# Side-chain swaps in a minibinder against phosphoribosylpyrophosphate synthetase

The target was phosphoribosylpyrophosphate synthetase from Hymenobacteraceae.

Target sequence: MELEEFNDLEEALAFLQSQGYTHTFHCDQNGWKCKETGQVYAPDQVALERCHRFQRWRRAHKVAVLYQVSVQDGTKGVIIDCCSTYGNALAGEYLLQMKLRQIKSEASGPLRP

Starting minibinder: GPERFFASLESREFRRAARRFVAALSPAQRRFFERALRRNKDPESKPFLIVVAANHIAHNSPSEAVSRALSELQRELAALRRRRQ

Co-folded model of the target and the binder:
Amino acid sequence: MELEEFNDLEEALAFLQSQGYTHTFHCDQNGWKCKETGQVYAPDQVALERCHRFQRWRRAHKVAVLYQVSVQDGTKGVIIDCCSTYGNALAGEYLLQMKLRQIKSEASGPLRP
Amino acid sequence: GPERFFASLESREFRRAARRFVAALSPAQRRFFERALRRNKDPESKPFLIVVAANHIAHNSPSEAVSRALSELQRELAALRRRRQ
């Protein structure tokens, strides 16, 4: 199921939680910090599986980008970038260093490794 | 320019959307986009990399032109994924 099929961020998050994506990662000085455990992962230890930009968030005209992620220790979760137009440049650098999982879900595209 | 990174893309529709996205960028945004594309050498992840970089640009420097071009690019990525299932 592609993230674009959801009407808003909240629907996508509810679905991802039902699929085991129960953790949230925030930008930290040394990488992606898991909110629930406090563990900090170097950007290249976090695999990016999907991303989608949502234009509606909590009935506001707010833009958020949802990143579906996983790490090798089995932790799965999301990164939610809901920052203003002034963005976090450090988060941008981390996003570009992450592993890019093949664009195939159990049924997705032709992109490998 | 960034167009050199698109030659290996198989989907004509995706390539066209990527070119339209680049056409909407400022010079500074294009430099960032090129840097992002050079950072990952895996040709099989390139369409996803393009969309990830485009999302970051659109979110941090939004304009109607950039946002519209990104929406098209996201649709083409999803279409590419469905076709290759």
């Amino acid at each position: 199921m592609e993230l674009e099929e959801f009407n808003d961020l909240e629907e996508a998050l509810a679905f991802l939680q039902s699929q085991g994506y129960t953790h949230t990662f925030h930008c930290d000085q040394n990488g992606w910090k898991c909110k629930e455990t406090g563990q900090v992962y170097a950007p290249d230890q976090v695999a990016l599986e999907r991303c989608h930009r949502f234009q509606r968030w909590r009935r506001a005209h707010k833009v958020a980008v949802l990143y579906q992620v996983s790490v090798q220790d089995g932790t799965k979760g999301v990164i939610i970038d809901c920052c203003s137009t002034y963005g976090n440049a450090l988060a941008g650098e981390y996003l570009l260093q992450m592993k890019l999982r093949q664009i195939k879900s159990e049924a997705s595209g032709p992109l490998r490794p | 320019g960034p167009e050199r990174f698109f030659a290996s893309l198989e989907s004509r529709e995706f390539r066209r959307a990527a070119r339209r996205f680049v056409a909407a960028l400022s010079p500074a945004q294009r430099r960032f986009f090129e840097r992002a594309l050079r950072r990952n050498k895996d040709p099989e992840s390139k369409p996803f990399l393009i969309v990830v970089a485009a999302n970051h640009i659109a979110h941090n420097s939004p304009s109607e032109a950039v946002s519209r071009a990104l929406s098209e690019l996201q649709r083409e990525l999803a279409a590419l994924r469905r076709r290759r299932q």

Every structure and binding effect described here was computed rather than measured.

## Helices 4 and 5 and the target's acidic residues

The first step applied A53E+A78G to the starting design. Binder Ala53, in helix 4, grazed target Leu96, and binder Ala78, in helix 5, rested on target Glu4. Predicted binding showed a loss relative to the start, which remained the current lead. The variant could not be placed reliably on the target. A charge beside a leucine or a helix-loosening glycine could each have hurt, but the two were not separated.

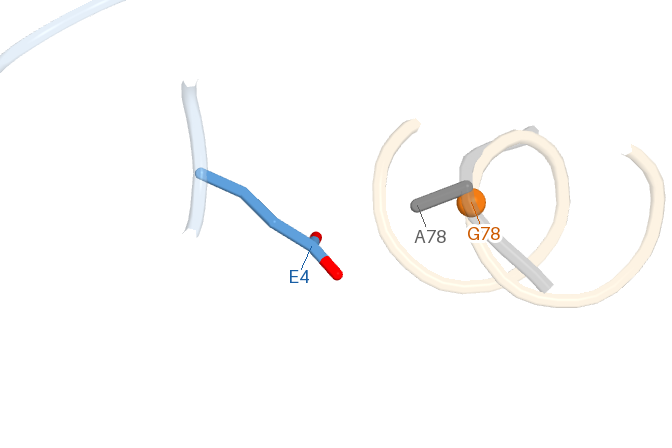
A78G near target Glu4, with the variant laid onto the earlier design's pose, the old side chain gray, the new one orange and the target's residues blue. Throughout, dashed lines are the polar contacts of just the one model drawn; the description keeps to bonds found in a majority of the models.

Binder Asn60, in helix 4, lay just within reach of target Thr85, Tyr86 and Asn88. Introducing N60R gave an improvement in predicted binding, and the variant became the current lead. The arginine only brushed target Tyr86 and Asn88, which explained little. Attraction to nearby target Asp81 may have contributed.

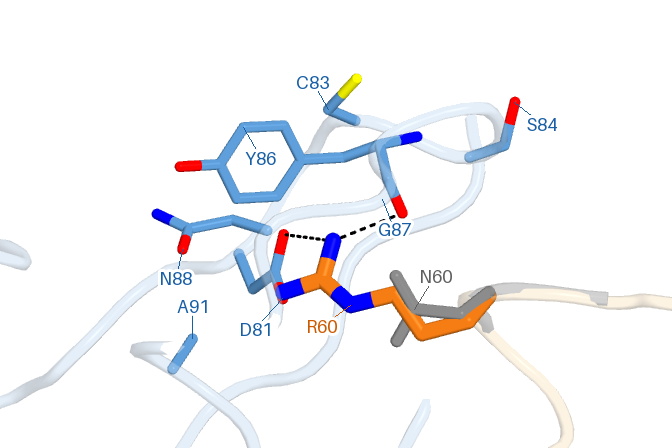
N60R among target Asp81, Tyr86 and Asn88.

R81F replaced a helix 5 arginine that lay against target Glu2 and hydrogen-bonded to the backbone of target Glu49, close to the like charge of target Arg50. The swap was neutral for predicted binding and was not kept. The ring contacted target Glu2, Arg101 and Ile103, while binder Glu10, Asp42 and Glu44 reached target Ser105, Gln102 and Ile103, respectively. These contacts and the relief of repulsion may have offset the lost hydrogen bond.

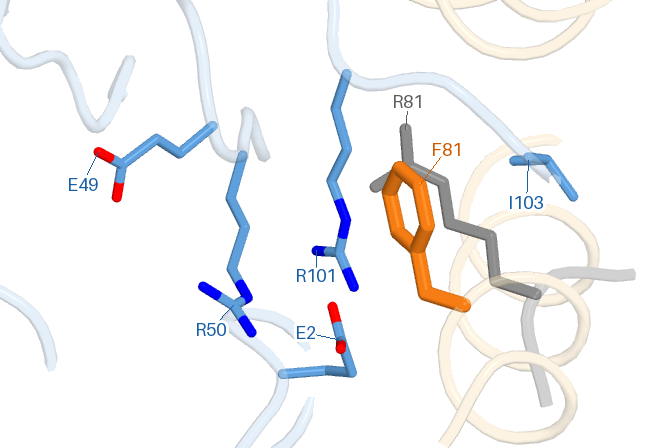
R81F with target Glu2, Glu49, Arg50, Arg101 and Ile103.

R75N+R81H changed the same arginine along with binder Arg75, which leaned on target Glu4. Interaction with the target was predicted to be strongly disfavored, and the current lead stood. No dependable model of the complex emerged. Removing two positive charges opposite the target's acidic N-terminus was a plausible cause, though neither swap could be blamed alone.

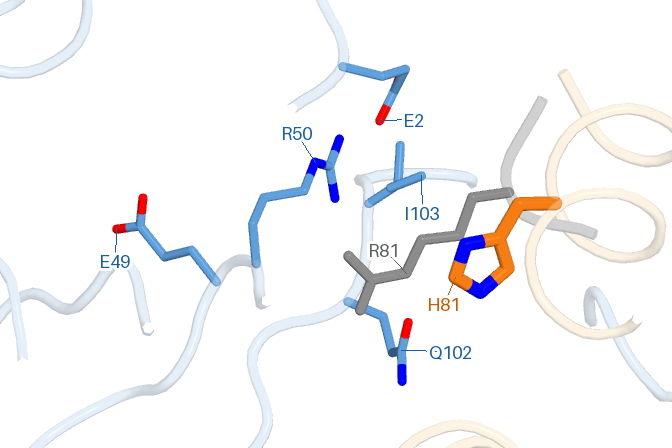
R81H near target Glu2, Glu49 and Arg50.

H59L altered a helix 4 histidine that sat against target Val65, Asp81, Cys82 and Cys83, with hydrogen bonds to that aspartate and the adjoining backbone. Predicted affinity increased over the current lead, and the swap was carried forward. The leucine met target Val63, Val65 and Asp81, and binder Arg60 gained a hydrogen bond to target Asn88. Farther off, binder Arg82 moved its salt bridge from target Glu5 to Glu4, and binder Ala78 left target Glu2. A nonpolar fit against the two strand valines was probably worth more than the histidine's hydrogen bonds.

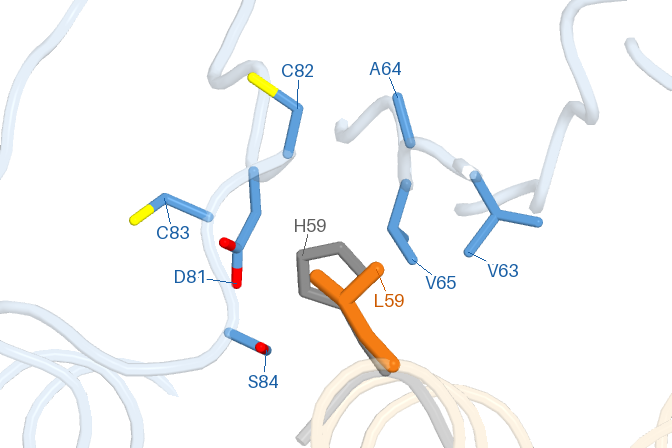
H59L beside target Val63, Val65, Asp81 and Cys83.

Binder Arg60 now formed a salt bridge with target Asp81 as well as its hydrogen bond to target Asn88. When binding was computed for R60H, the result was a large loss relative to the current lead, so arginine stayed. Histidine made only a hydrogen bond to target Asp81, and binder Phe48 came away from target Cys51. A short, mostly uncharged side chain seemed a poor substitute here.

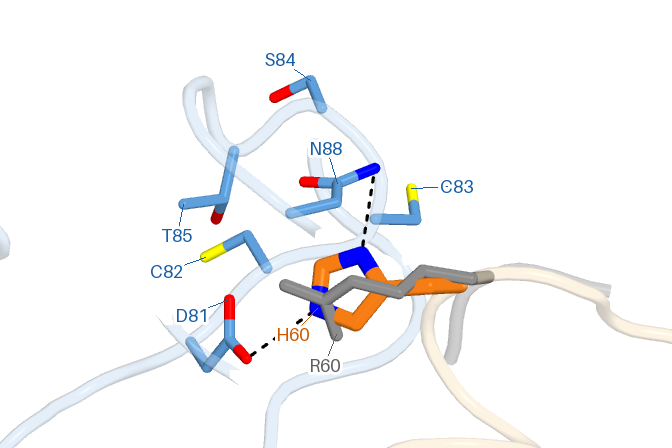
R60H with target Asp81 and Asn88.

In helix 5, binder Arg82 was salt-bridged to target Glu4. Introducing R82K brought no appreciable shift in predicted binding, and the swap was set aside. The lysine found no lasting partner, suggesting that the bridge was dispensable, at least while a positive charge remained nearby.

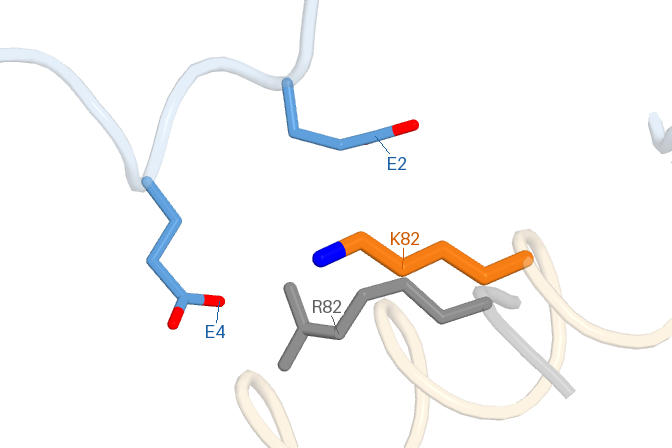
R82K near target Glu2 and Glu4.

## Around target Leu95, Leu96 and Leu100

A53I enlarged a helix 4 alanine that had no consistent target contact in the current lead. The swap was favorable for predicted binding and was kept. The isoleucine touched target Leu96 only lightly, so contacts did not fully account for the gain. Extra nonpolar bulk may have suited this leucine-rich surface, consistent with the loss when glutamate was tried here as part of a pair.

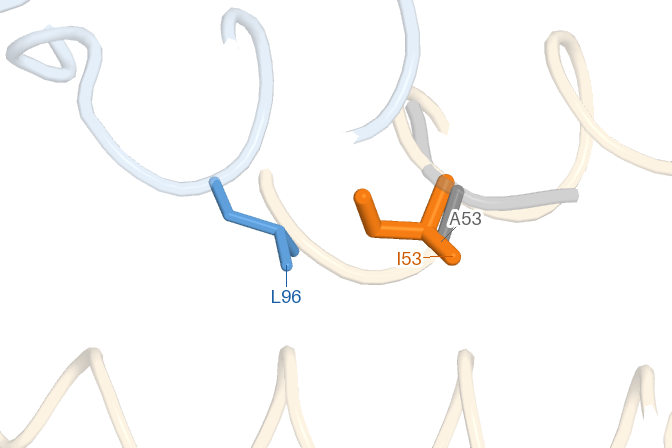
A53I beside target Leu96.

S45D changed a serine in the loop before helix 4, where it rested on target Leu100. The modelled interaction was strongly disfavored, and the swap was dropped. The aspartate lay against target Gln102 instead. Binder Arg35 lost its salt bridge to target Glu93, and binder Phe32 and Asn55 parted from target Gly92 and Cys51, although binder Ala36 reached target Leu96. A carboxylate is costly to strip of water, and placing one by a leucine may have shifted the binder's seating.

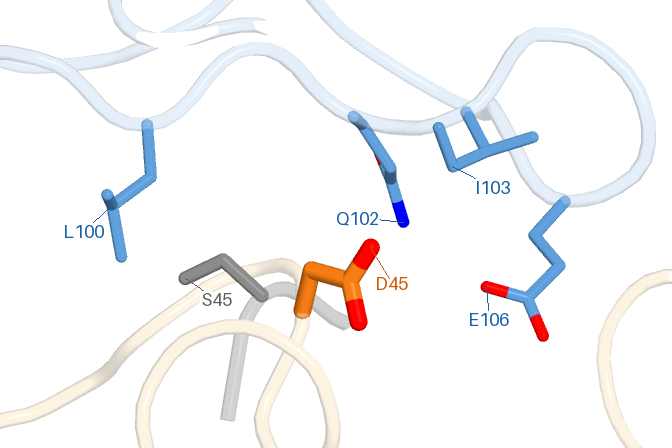
S45D with target Leu100, Gln102, Ile103 and Glu106.

H56Q+L70T spanned helices 4 and 5. Binder His56 had covered target Ala91, Gly92 and Leu95, while binder Leu70 lay along target Arg53. Computed affinity increased, making this variant the current lead. The glutamine retained only target Leu95, and the threonine stayed on target Arg53, now joined by binder Ala58. In helix 3, binder Ala36 and Arg39 took over target Leu96 and Glu93 from binder Phe32 and Arg35. Less bulky side chains may have let the helices settle differently, but neither swap could be credited alone.

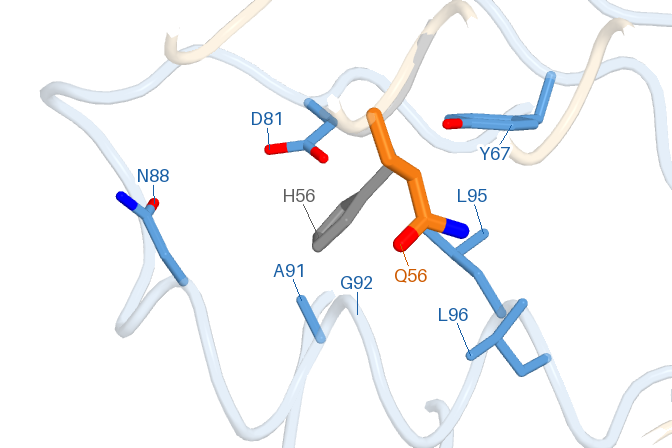
H56Q among target Ala91, Gly92, Leu95 and Leu96.

## The binder's C-terminal end and helix 4

The binder's terminal residue, Gln85, hydrogen-bonded to target Glu2. Binding was modelled for Q85R, and the result was parity with the current lead, which stayed. The arginine formed a salt bridge with target Glu2 but also approached target Arg50, so attraction and repulsion may have cancelled.

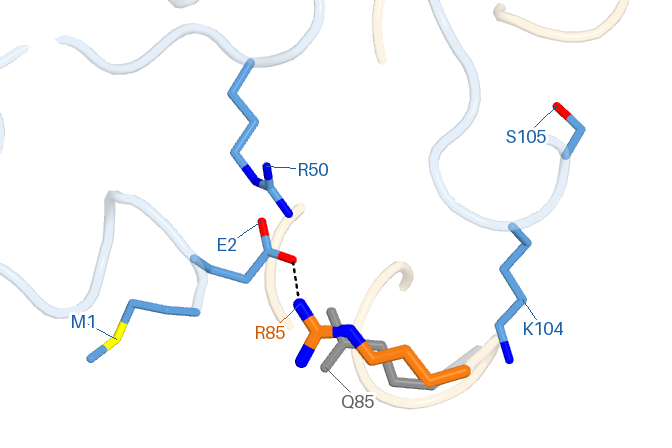
Q85R near target Glu2 and Arg50.

Q56R+Q85A replaced the binder glutamines that touched target Leu95 and Glu2, respectively. Introducing the pair produced no real shift in predicted binding, and it was not kept. Binder Arg56 lay on target Gly92 and Leu96 and made a backbone hydrogen bond with target Tyr86, while binder Ala85 had no stable partner. Binder Ala36 left target Leu96, and binder Arg60 lost its bridge to target Asp81. Gains and losses apparently balanced.

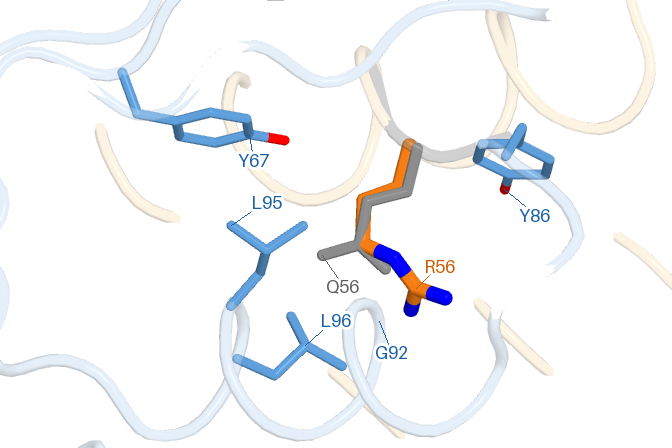
Q56R with target Tyr86, Gly92, Leu95 and Leu96.

R84H changed a helix 5 arginine that only skimmed target Ser105. It was neutral for computed binding and was left behind. The histidine settled against target Lys104 and Ser105, while binder Val52 and Leu59 lost touch with target Cys51 and Cys82. Added contact at the rim may simply have been traded for contact nearer the center.

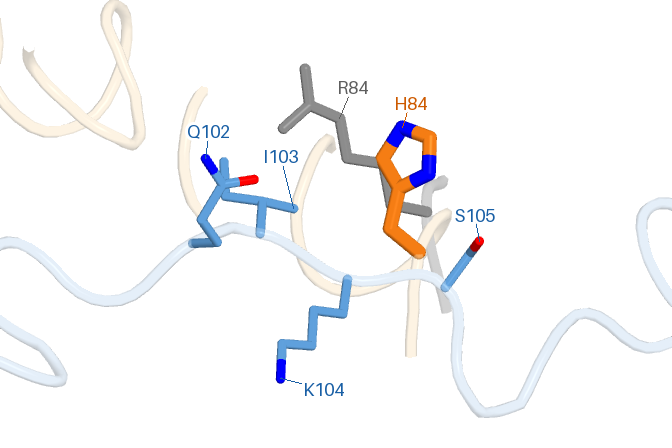
R84H beside target Lys104 and Ser105.

N40H+F48W paired a loop swap with one in helix 4. Binder Asn40 had grazed target Leu96 and Leu100, while binder Phe48 lay across target Leu100 and the target strand from Leu48 to Cys51. The interaction was predicted to be disfavored, and the current lead was retained. The histidine touched target Leu100 and hydrogen-bonded to the target backbone at Leu96 and Met98. The tryptophan exchanged target Glu49 for Ile103. Nearby, binder Val52 moved from target Leu48 and Cys51 to Tyr67, and binder Gln56 from target Leu95 to Gly92. The larger ring may have displaced helix 4, though its effect was not isolated.

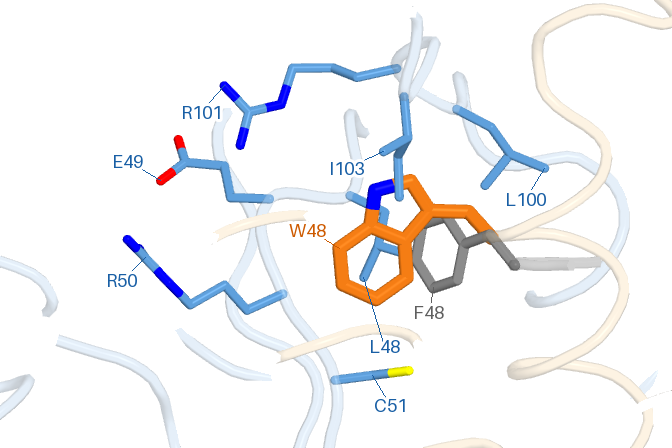
F48W with target Leu48, Arg50, Cys51, Leu100 and Ile103.

R81Y replaced an arginine that was now salt-bridged to target Glu2 and still bonded to the backbone of target Glu49. Predicted affinity decreased against the current lead, so the swap was dropped. The tyrosine merely rested on target Glu2. Unlike phenylalanine in an earlier background, it gained no contact with target Arg101 or Ile103, which may have left the lost polar bonds uncompensated.

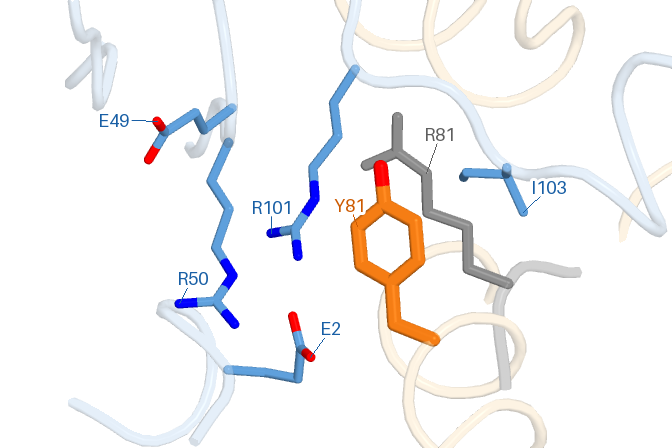
R81Y near target Glu2, Glu49, Arg101 and Ile103.

## Target Leu100 and the edges of the interface

Binder Leu49, in helix 4, sat against target Leu100. Computed binding for L49F came out level with the current lead, and leucine stayed. The ring also reached target Leu96, and binder Ser45 met target Leu100. However, binder Val52 left target Cys51, and binder Gln85 lost its hydrogen bond to target Glu2. The site seemed to accept a larger nonpolar group without rewarding it.

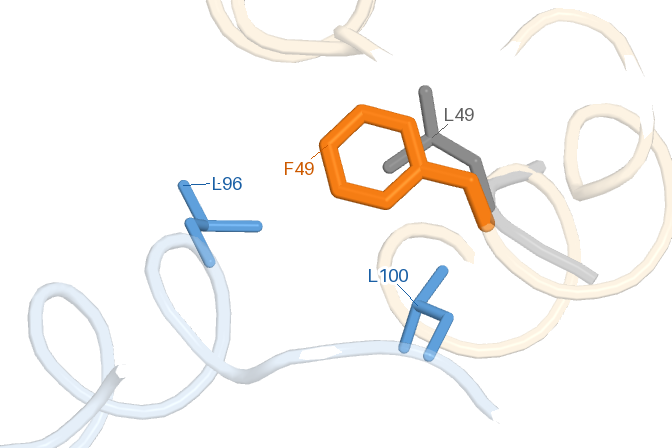
L49F beside target Leu96 and Leu100.

Binder Glu44, in the loop before helix 4, also leaned on target Leu100. Introducing E44S left predicted binding about where it was, and the swap was not adopted. The serine hydrogen-bonded to that leucine's backbone and touched target Gln102. Binder Arg84 gained a salt bridge to target Glu106, while helix 4 lost contacts with target Cys51 and Cys82. The glutamate's charge and length appeared unnecessary.

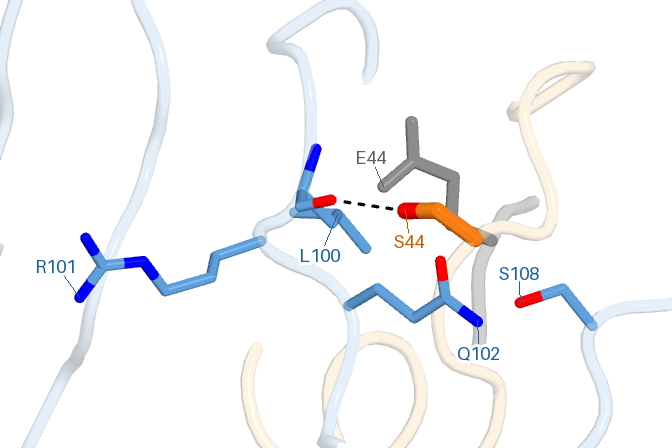
E44S with target Leu100 and Gln102.

E44T+R60Y changed that loop glutamate on target Leu100 together with the binder arginine bridged to target Asp81. The pair was neutral for modelled binding, and the current lead stood. The threonine brushed target Gln102 and Ile103, and the tyrosine hydrogen-bonded to target Asp81. Binder Leu80 reached target Ile103, while binder Gln56 left target Leu95. Tyrosine's longer reach may have served better than histidine's, although compensation by the threonine could not be excluded.

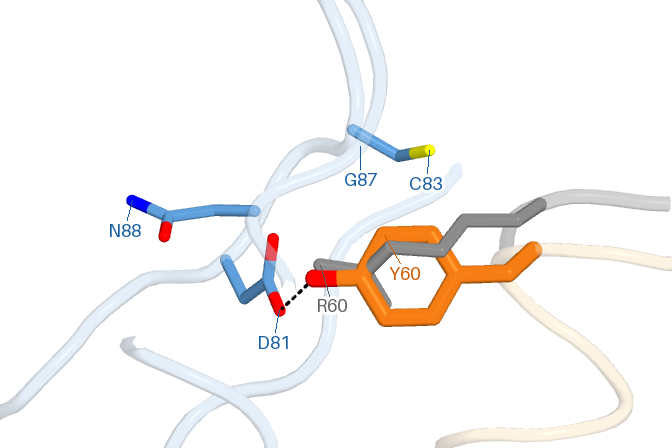
R60Y near target Asp81 and Asn88.

A79R replaced a helix 5 alanine with no persistent target contact. The interaction was predicted to be essentially unaffected, and the swap was not kept. The arginine likewise found no partner, probably because it faced solvent. Binder Gln85 lost its hydrogen bond to target Glu2 at no evident cost.

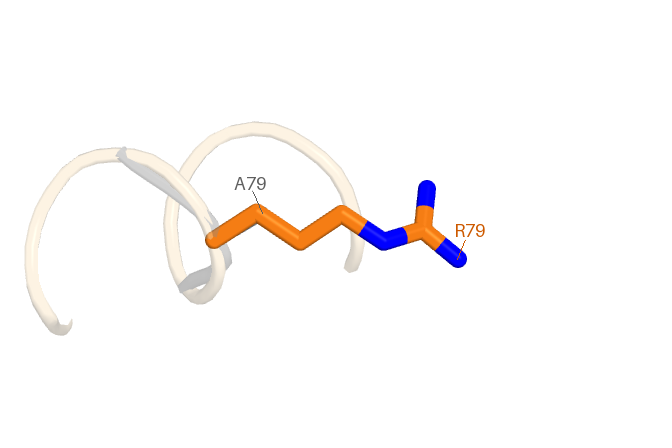
A79R, with no target residue close enough to be drawn.

## The whole interface

The best design overall carried A53I+H56Q+H59L+N60R+L70T. Its predicted binding was far better than that of the start, and its interface was modelled with confidence.

Final sequence: GPERFFASLESREFRRAARRFVAALSPAQRRFFERALRRNKDPESKPFLIVVIANQIALRSPSEAVSRATSELQRELAALRRRRQ

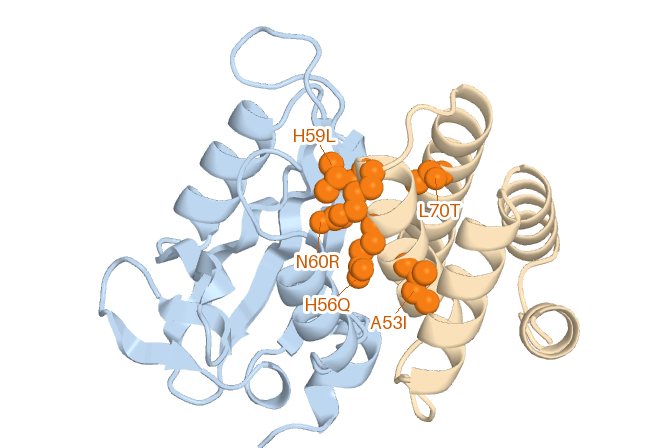
The whole final complex, with the target pale blue, the binder pale orange and the side chains that differ from the start as orange spheres.

The predictions favored a largely nonpolar face on binder helix 4. Binder Phe48 and Val52 covered the target strand around Leu48 and Cys51, and either leucine or phenylalanine at binder position 49 served against target Leu100. Isoleucine was preferred at binder position 53, near target Leu96, and leucine at 59, over target Val63 and Val65. At binder position 60, the models favored a long side chain able to bond to target Asp81: arginine outranked asparagine and histidine, and tyrosine was tolerated within a pair. Binder Gln56 and Thr70 were favored together.

Along helix 5, the preferred design offered polar partners, with binder Ser67, Ser71 and Gln74 hydrogen-bonding to target Arg53. Binder Arg75, Arg81 and Arg82 faced target Glu4, Glu2 and Glu5, respectively, and binder Arg39 in helix 3 paired with target Glu93.

The predictions argued most strongly against aspartate at binder position 45, histidine at 60 and R75N+R81H. They also disfavored tyrosine at 81, A53E+A78G and N40H+F48W. The swaps tried at binder positions 44, 79, 82, 84 and 85 made little predicted difference, even when they added contacts.